Q: The target is a DUF1643 domain-containing protein from Haloferax.

Target sequence: MFLDAWGFDPRDVDDIVVERGDIDGYTEAGAVLSDDEAYRYLLWRVWDPDKPTLTYIMCNPSVGRGTKNDRTLDRCTSIAQANGYGGFVVGNLFARRTPHHETLSEDDDPIGPENDRFLHALCAEAETVVAAWGGIGQKFGRPDDVTAMLDVDFFAIHENRDGSPQHPLYATQGAGLTRWHCDG

Starting minibinder: MPTVDDLVRWLRENGYHEIARHVDTEFGDMSIERALDAALLMHEHLGPFTEEELEEIVEEFRRRYM

This is the structural model for those sequences.
């Protein structure tokens, strides 16, 4: 099981649910959500457990779950495969589930009470961490907070005009990864 | 051939300010063809516009400038 390899057991965290799926093309698929499903803290897809997984940090979860892909997750699969990985795991700047980033509000805890804990655990297990939150992730000072909080060398698919790291949805098919720095 | 900067300016002139901002920041380094294709995907995570609205906007730009 993907989670069994972690030095941190997400199941010991209060008020979370671990969701597992059976999705064509993957040997493992799952997600960690809050009990009320308002937050998604982790999502993973594995197709070759003998290879490392690629870590993405995106802006916020949309409709993707442990049981179902969306177009973004199909792109994450393609990029990870092209770069020699056997799976990927997703964390987010904001764990609140919404299809549209503009509905995120500081008044409604867009980050989620457990998100920083999961981000630390995610990066502690990661070989390569890809910043992938796009220009839409440039909210509330969160990118600066997360990059300061995590002690990792970031990669990105592409650096956008505004210095933000490209979201996977907009990536060229089979894109490579390059070193990325939060301030440019 | 128009540029992404031409598209951003046109979007602003037509009142599509939020779309223009996202196109400018995320697609600004793309070719116009790639940026128009990427714009059709924006409904996946950027509201308040629908897929149909984005299709109409992109087609209008193509008709006028391409």

A: All structures here, and all verdicts on whether a change helps, harms or preserves binding, are computed rather than measured.

Q: What does Arg34Trp do in the binder's third helix?

A: It is predicted to impair binding. Tryptophan keeps arginine's hydrogen bond to the backbone of target Tyr170 and adds contact with Ala171 and Thr172. Elsewhere, however, binder Thr25 loses its backbone hydrogen bond to target Arg161, which may outweigh that gain.

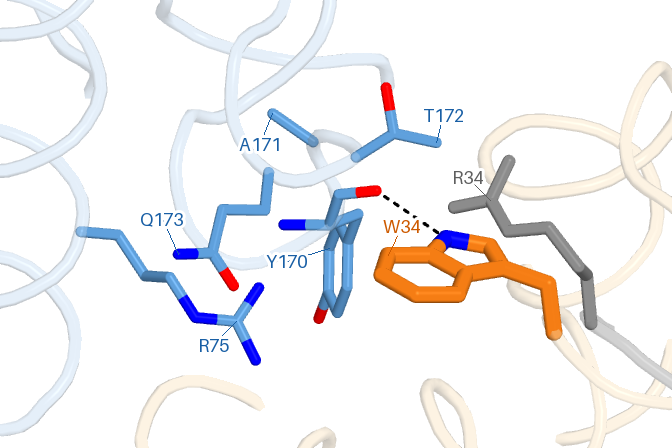
Arg34Trp, with the old side chain gray, the new one orange, and target residues including Tyr170, Ala171 and Thr172 blue. Dashes in these pictures mark polar contacts in a single prediction; the text goes by what most predictions agree on, which may be fewer bonds.

Q: And Leu41Val, in the same helix?

A: The design ranks worse. Valine still meets target Arg71 and Leu169 and also touches Tyr170, but binder Glu44 and Leu46 each lose a contact, and the Thr25 backbone bond breaks. A shorter, beta-branched side chain may seat this helix less well.

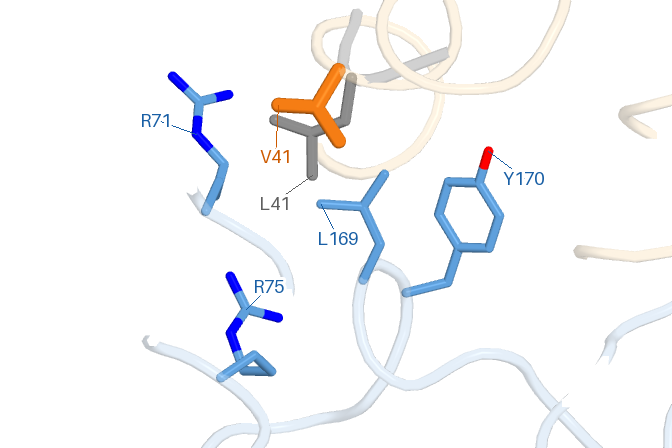
Leu41Val beside target Arg71, Leu169 and Tyr170.

Q: How does Glu44Pro fare, a turn further along?

A: It gives a poorer predicted binder. Glutamate forms a salt bridge with target Arg71 and rests against Leu169, whereas proline only grazes Pro99 and His100. The backbone pairing of binder His45 with target His101 also goes, perhaps because proline distorts the helix.

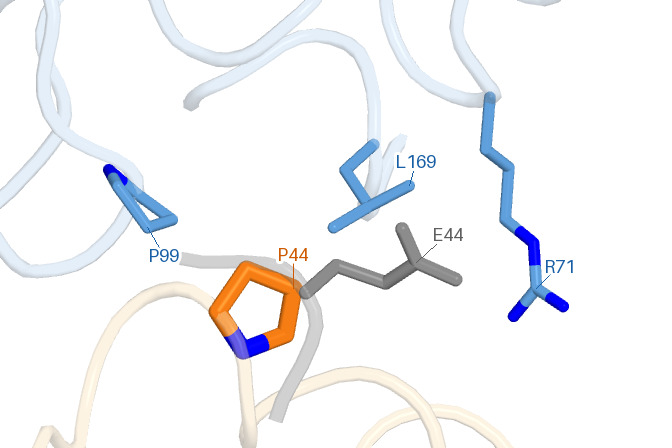
Glu44Pro with target Arg71, Pro99 and Leu169.

Q: What about Thr25Ile, in the second helix?

A: This is predicted to improve binding, and it becomes the best design so far. Like threonine, isoleucine bonds through its backbone to target Arg161 and lies against Asp162. The gains are elsewhere: binder Glu26 and Met42 meet target Tyr170, and binder Arg34 hydrogen-bonds to target Thr172. Isoleucine suits helices better than threonine and may steady the fold.

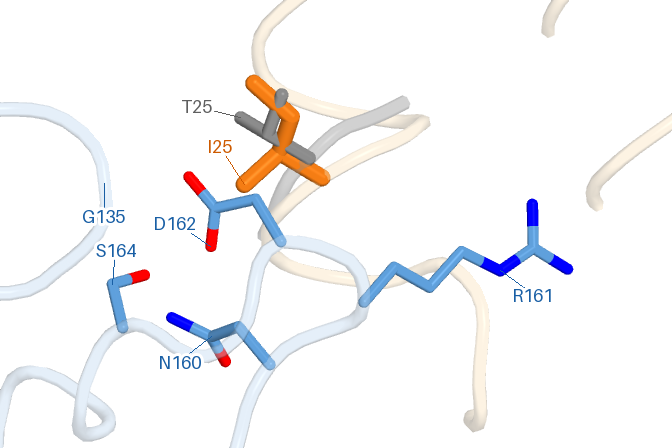
Thr25Ile near target Asn160, Arg161 and Asp162.

Q: With Ile25 carried forward, what do Met42Gly and Glu44Pro do together?

A: They are predicted to weaken binding greatly. Glycine gives up most of methionine's contact with target Tyr170, and proline again removes the salt bridge to Arg71. Binder His45 also loses hydrogen bonds to target His101 and Tyr170. Both new residues tend to destabilize helices, so the damage may be compounded.

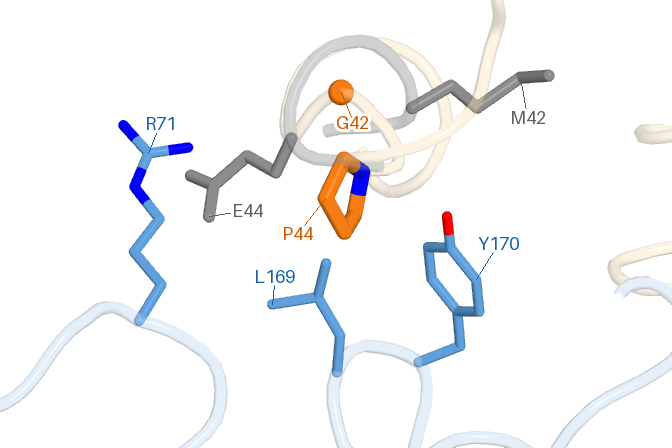
Met42Gly and Glu44Pro with target Arg71, Leu169 and Tyr170.

Q: What happens with Asp29Gly, in the loop after the second helix?

A: It ranks worse than the best design so far. Aspartate touches and hydrogen-bonds to target His158 while pairing its charge with Arg161. Glycine has no side chain for either job, and neighboring binder Gly28 loses its backbone bond to target Arg161.

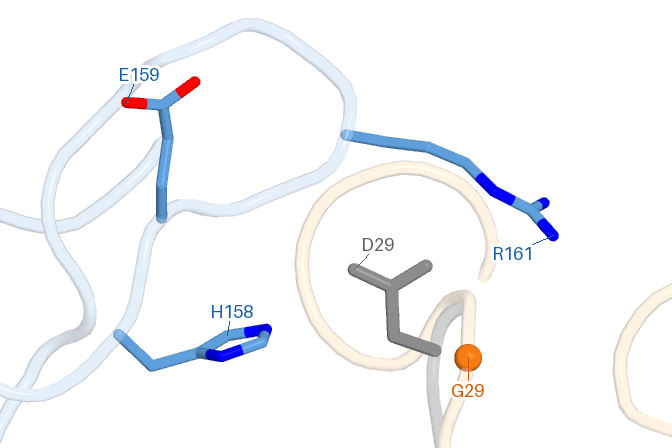
Asp29Gly beside target His158, Glu159 and Arg161.

Q: Suppose it is Asp29Glu instead, along with His43Ser in the third helix?

A: The pair is predicted to impair binding. Glutamate keeps the hydrogen bond to target His158 but loses the close fit there and the Arg161 salt bridge, suggesting that length matters as well as charge. Serine drops a faint contact with target His100. Either change could be responsible.

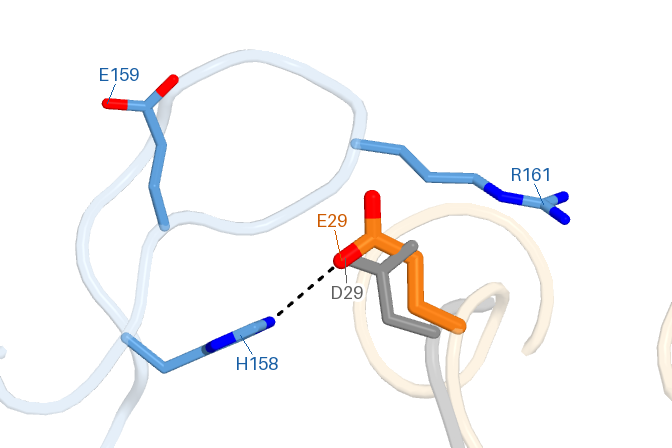
Asp29Glu with target His158, Glu159 and Arg161.

Q: How does Arg34Ile compare?

A: It is a poorer predicted binder. Arginine hydrogen-bonds to target Thr172 and the Tyr170 backbone, while the shorter, nonpolar isoleucine finds no lasting partner. Binder Met42 also comes away from target Tyr170.

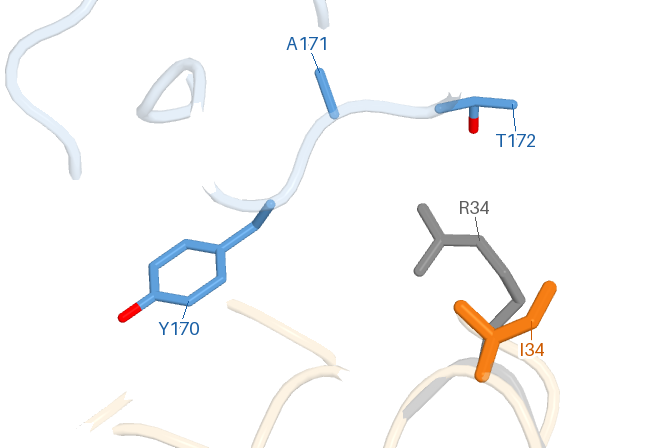
Arg34Ile near target Tyr170, Ala171 and Thr172.

Q: What does Phe27Ser do, just after the second helix?

A: Binding is predicted to weaken. Phenylalanine lies against the ring of target Tyr170, a contact that small, polar serine does not replace. Binder Ala38 now touches that ring, but Met42 leaves it, and binder Ile25 loses its backbone bond to target Arg161.

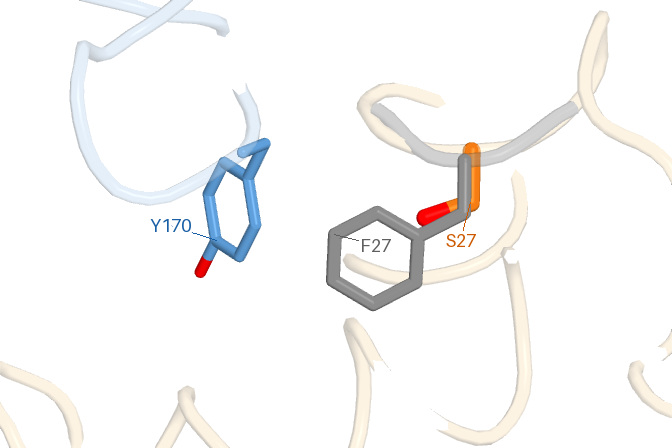
Phe27Ser beside target Tyr170.

Q: And a round combining Glu26Asp, in the second helix, with His43Arg?

A: That design ranks worse. Glutamate bonds to the backbone of target Gly135 and Ile136 and touches Tyr170; aspartate keeps only the Gly135 bond and adds one to Asn160. Binder Arg43, replacing a histidine that skims target His100, brings positive charge close to target Arg71. Shorter reach and repulsion are both plausible causes.

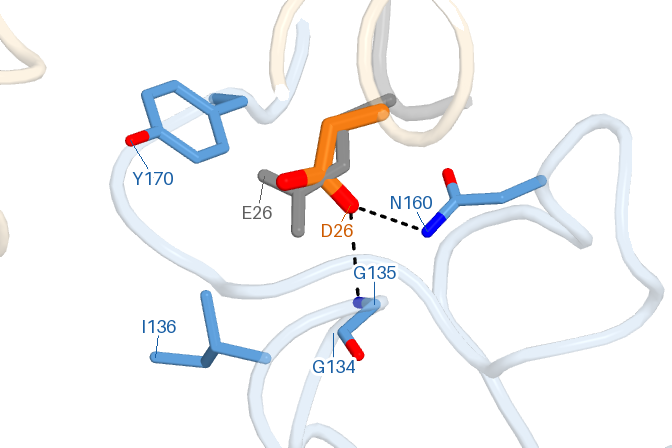
Glu26Asp among target Gly135, Ile136, Asn160 and Tyr170.

Q: What about His43Leu alone?

A: It is predicted to impair binding severely. Losing histidine's light touch on target His100 hardly explains that, but the neighbors suffer too. Binder Glu44 loses its salt bridge to target Arg71, and binder His45 and Leu46 lose contacts with target His101. Position 43 may help set how the end of this helix sits.

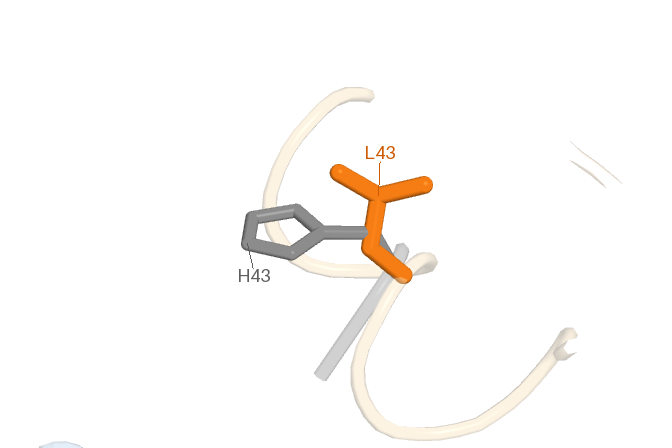
His43Leu, with no target residue near enough to draw.

Q: What comes of Gly28Tyr, in the loop between the second and third helices?

A: It gives a better predicted binder, now the best design so far. Glycine offers a backbone hydrogen bond to target Arg161. Tyrosine instead lies along target Asn160 and Arg161 and bonds to the Glu159 backbone, while binder Asp24 gains a backbone bond to target Arg161. The ring probably helps by covering surface that glycine leaves bare.

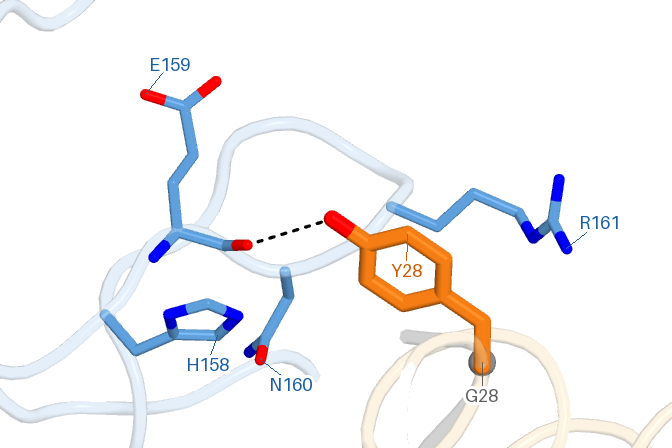
Gly28Tyr with target Glu159, Asn160 and Arg161.

Q: Keeping Ile25 and Tyr28, what follows from Met30Leu in that loop plus Arg34Ser?

A: The design ranks far worse. Leucine loses methionine's marginal contacts with target Gln166 and Tyr170, and serine loses arginine's hydrogen bonds to Tyr170 and Thr172. Binder Asp5 and Asp24 also each lose a bond to target Arg161, suggesting a wider shift that cannot be assigned to one change.

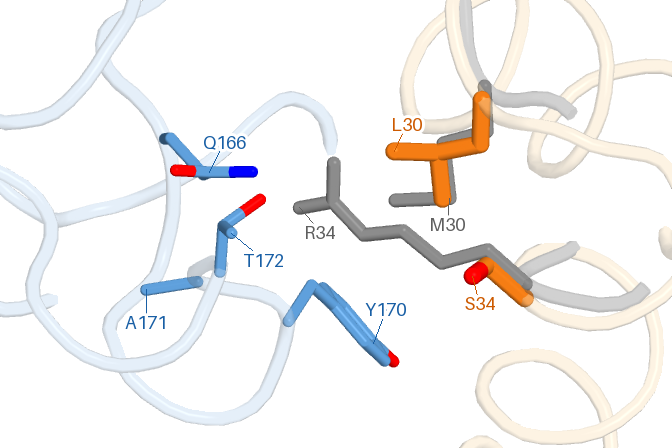
Met30Leu and Arg34Ser near target Gln166, Tyr170 and Thr172.

Q: How does Asp29Thr do?

A: It is predicted to weaken binding. In this design, aspartate touches and hydrogen-bonds to target His158, and threonine does the same, so those contacts do not explain the result. Losing negative charge near target Arg161 might contribute.

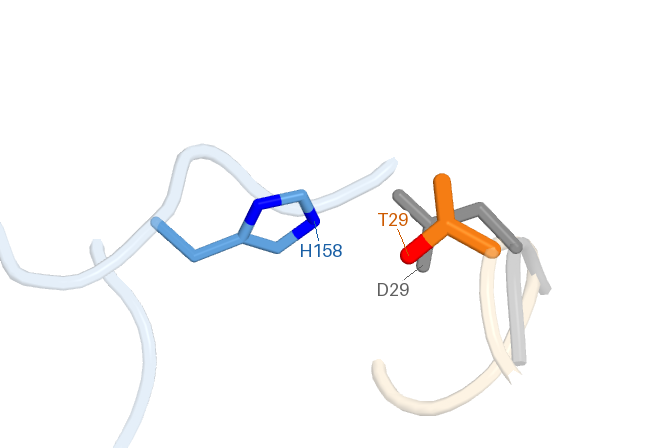
Asp29Thr beside target His158.

Q: What about Ile25Ser together with Glu44Tyr?

A: The result is a far poorer predicted binder. Serine keeps the backbone bond to target Arg161 and trades isoleucine's packing against Asp162 for a hydrogen bond. Tyrosine lies against target Arg71 and Leu169 but cannot form the salt bridge. Lost bulk at binder position 25, lost charge at 44, or both may be to blame.

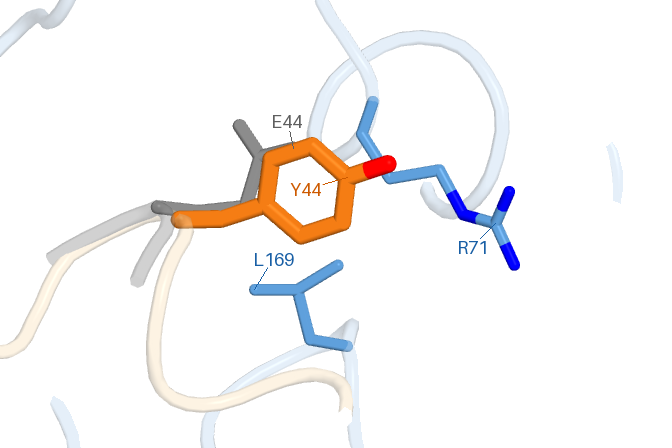
Glu44Tyr with target Arg71 and Leu169.

Q: And Ala38Lys with Glu44Leu, both in the third helix?

A: Predicted binding is about unchanged, and neither is kept. Leucine gives up the salt bridge but fits against target Arg71 and Leu169. Where alanine only brushes target Tyr170, lysine rests on it and bonds to the Ala171 backbone, though close to the like charge of Arg75. Gains and losses may cancel.

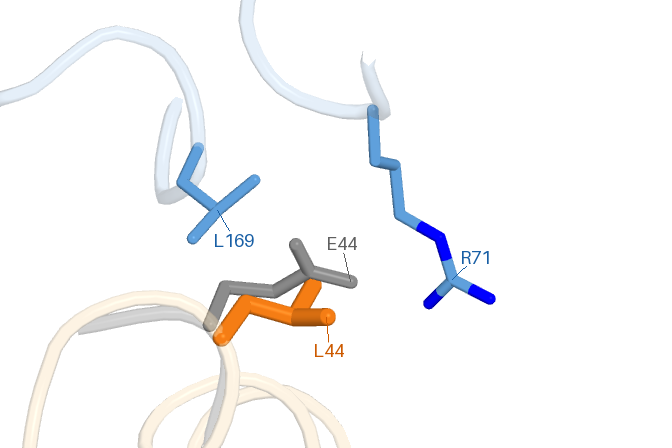
Glu44Leu with target Arg71 and Leu169.

Q: What do Asp37Glu and His45Leu do in that helix?

A: Together they are predicted to strengthen binding, giving a new best design so far. Neither residue at position 37 holds a contact with the target. Leucine keeps histidine's backbone bond to target His101 and its contacts with Ile136 and His167, and adds Leu169 and Tyr170. A better fit to this largely hydrophobic patch is a likely reason, although no round separates the two changes.

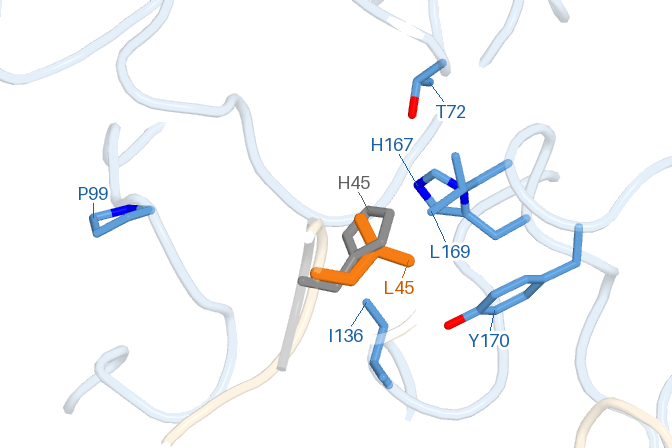
His45Leu among target Ile136, His167, Leu169 and Tyr170.

Q: On that design, what does Asp5Thr do in the first helix?

A: It ranks about the same, so Asp5 stays. Threonine loses the salt bridge to target Arg161 and puts nothing in its place. That bridge seems dispensable, perhaps because binder Asp24 also pairs with the same arginine.

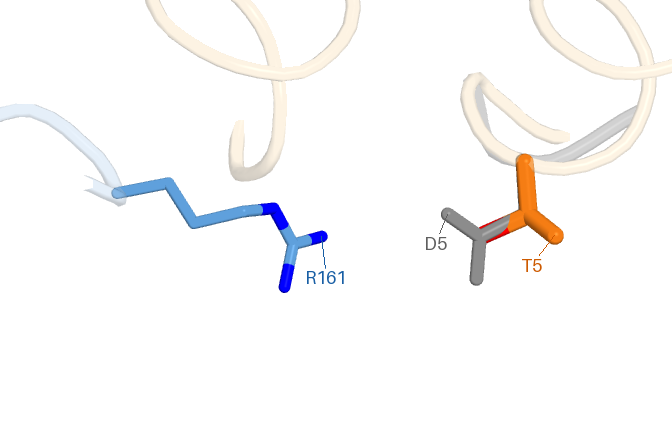
Asp5Thr near target Arg161.

Q: Which design is best overall?

A: The one carrying Thr25Ile, Gly28Tyr, Asp37Glu and His45Leu. It ranks far better than the start, and its interface is predicted with confidence.

Final sequence: MPTVDDLVRWLRENGYHEIARHVDIEFYDMSIERALEAALLMHELLGPFTEEELEEIVEEFRRRYM

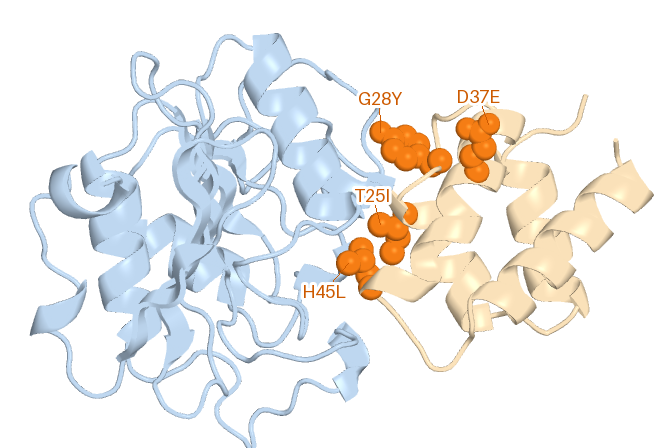
The final complex, with the target pale blue, the binder pale orange and side chains that differ from the start as orange spheres.

Q: What does this target want from a binder?

A: Along the target loop from His158 to Asp162, the predictions favor a binder with an acid at 24, isoleucine at 25, tyrosine at 28 and aspartate specifically at 29. Around target Tyr170, they favor the binder's long Glu26, aromatic Phe27 and nonpolar Met42, with Arg34 supplying a hydrogen bond.

In the third helix, they favor leucines at 41 and 45, which between them cover target Ile136, Leu169 and Tyr170. Binder Glu44 suits target Arg71, although leucine is tolerated there alongside binder Lys38. Binder His43 is best retained despite its slight direct contact.

The predictions disfavor proline or glycine in the third helix, smaller side chains at 27 and 41, and replacing Arg34. Positive charge beside target Arg71 is also suspect, though it appears only together with another change.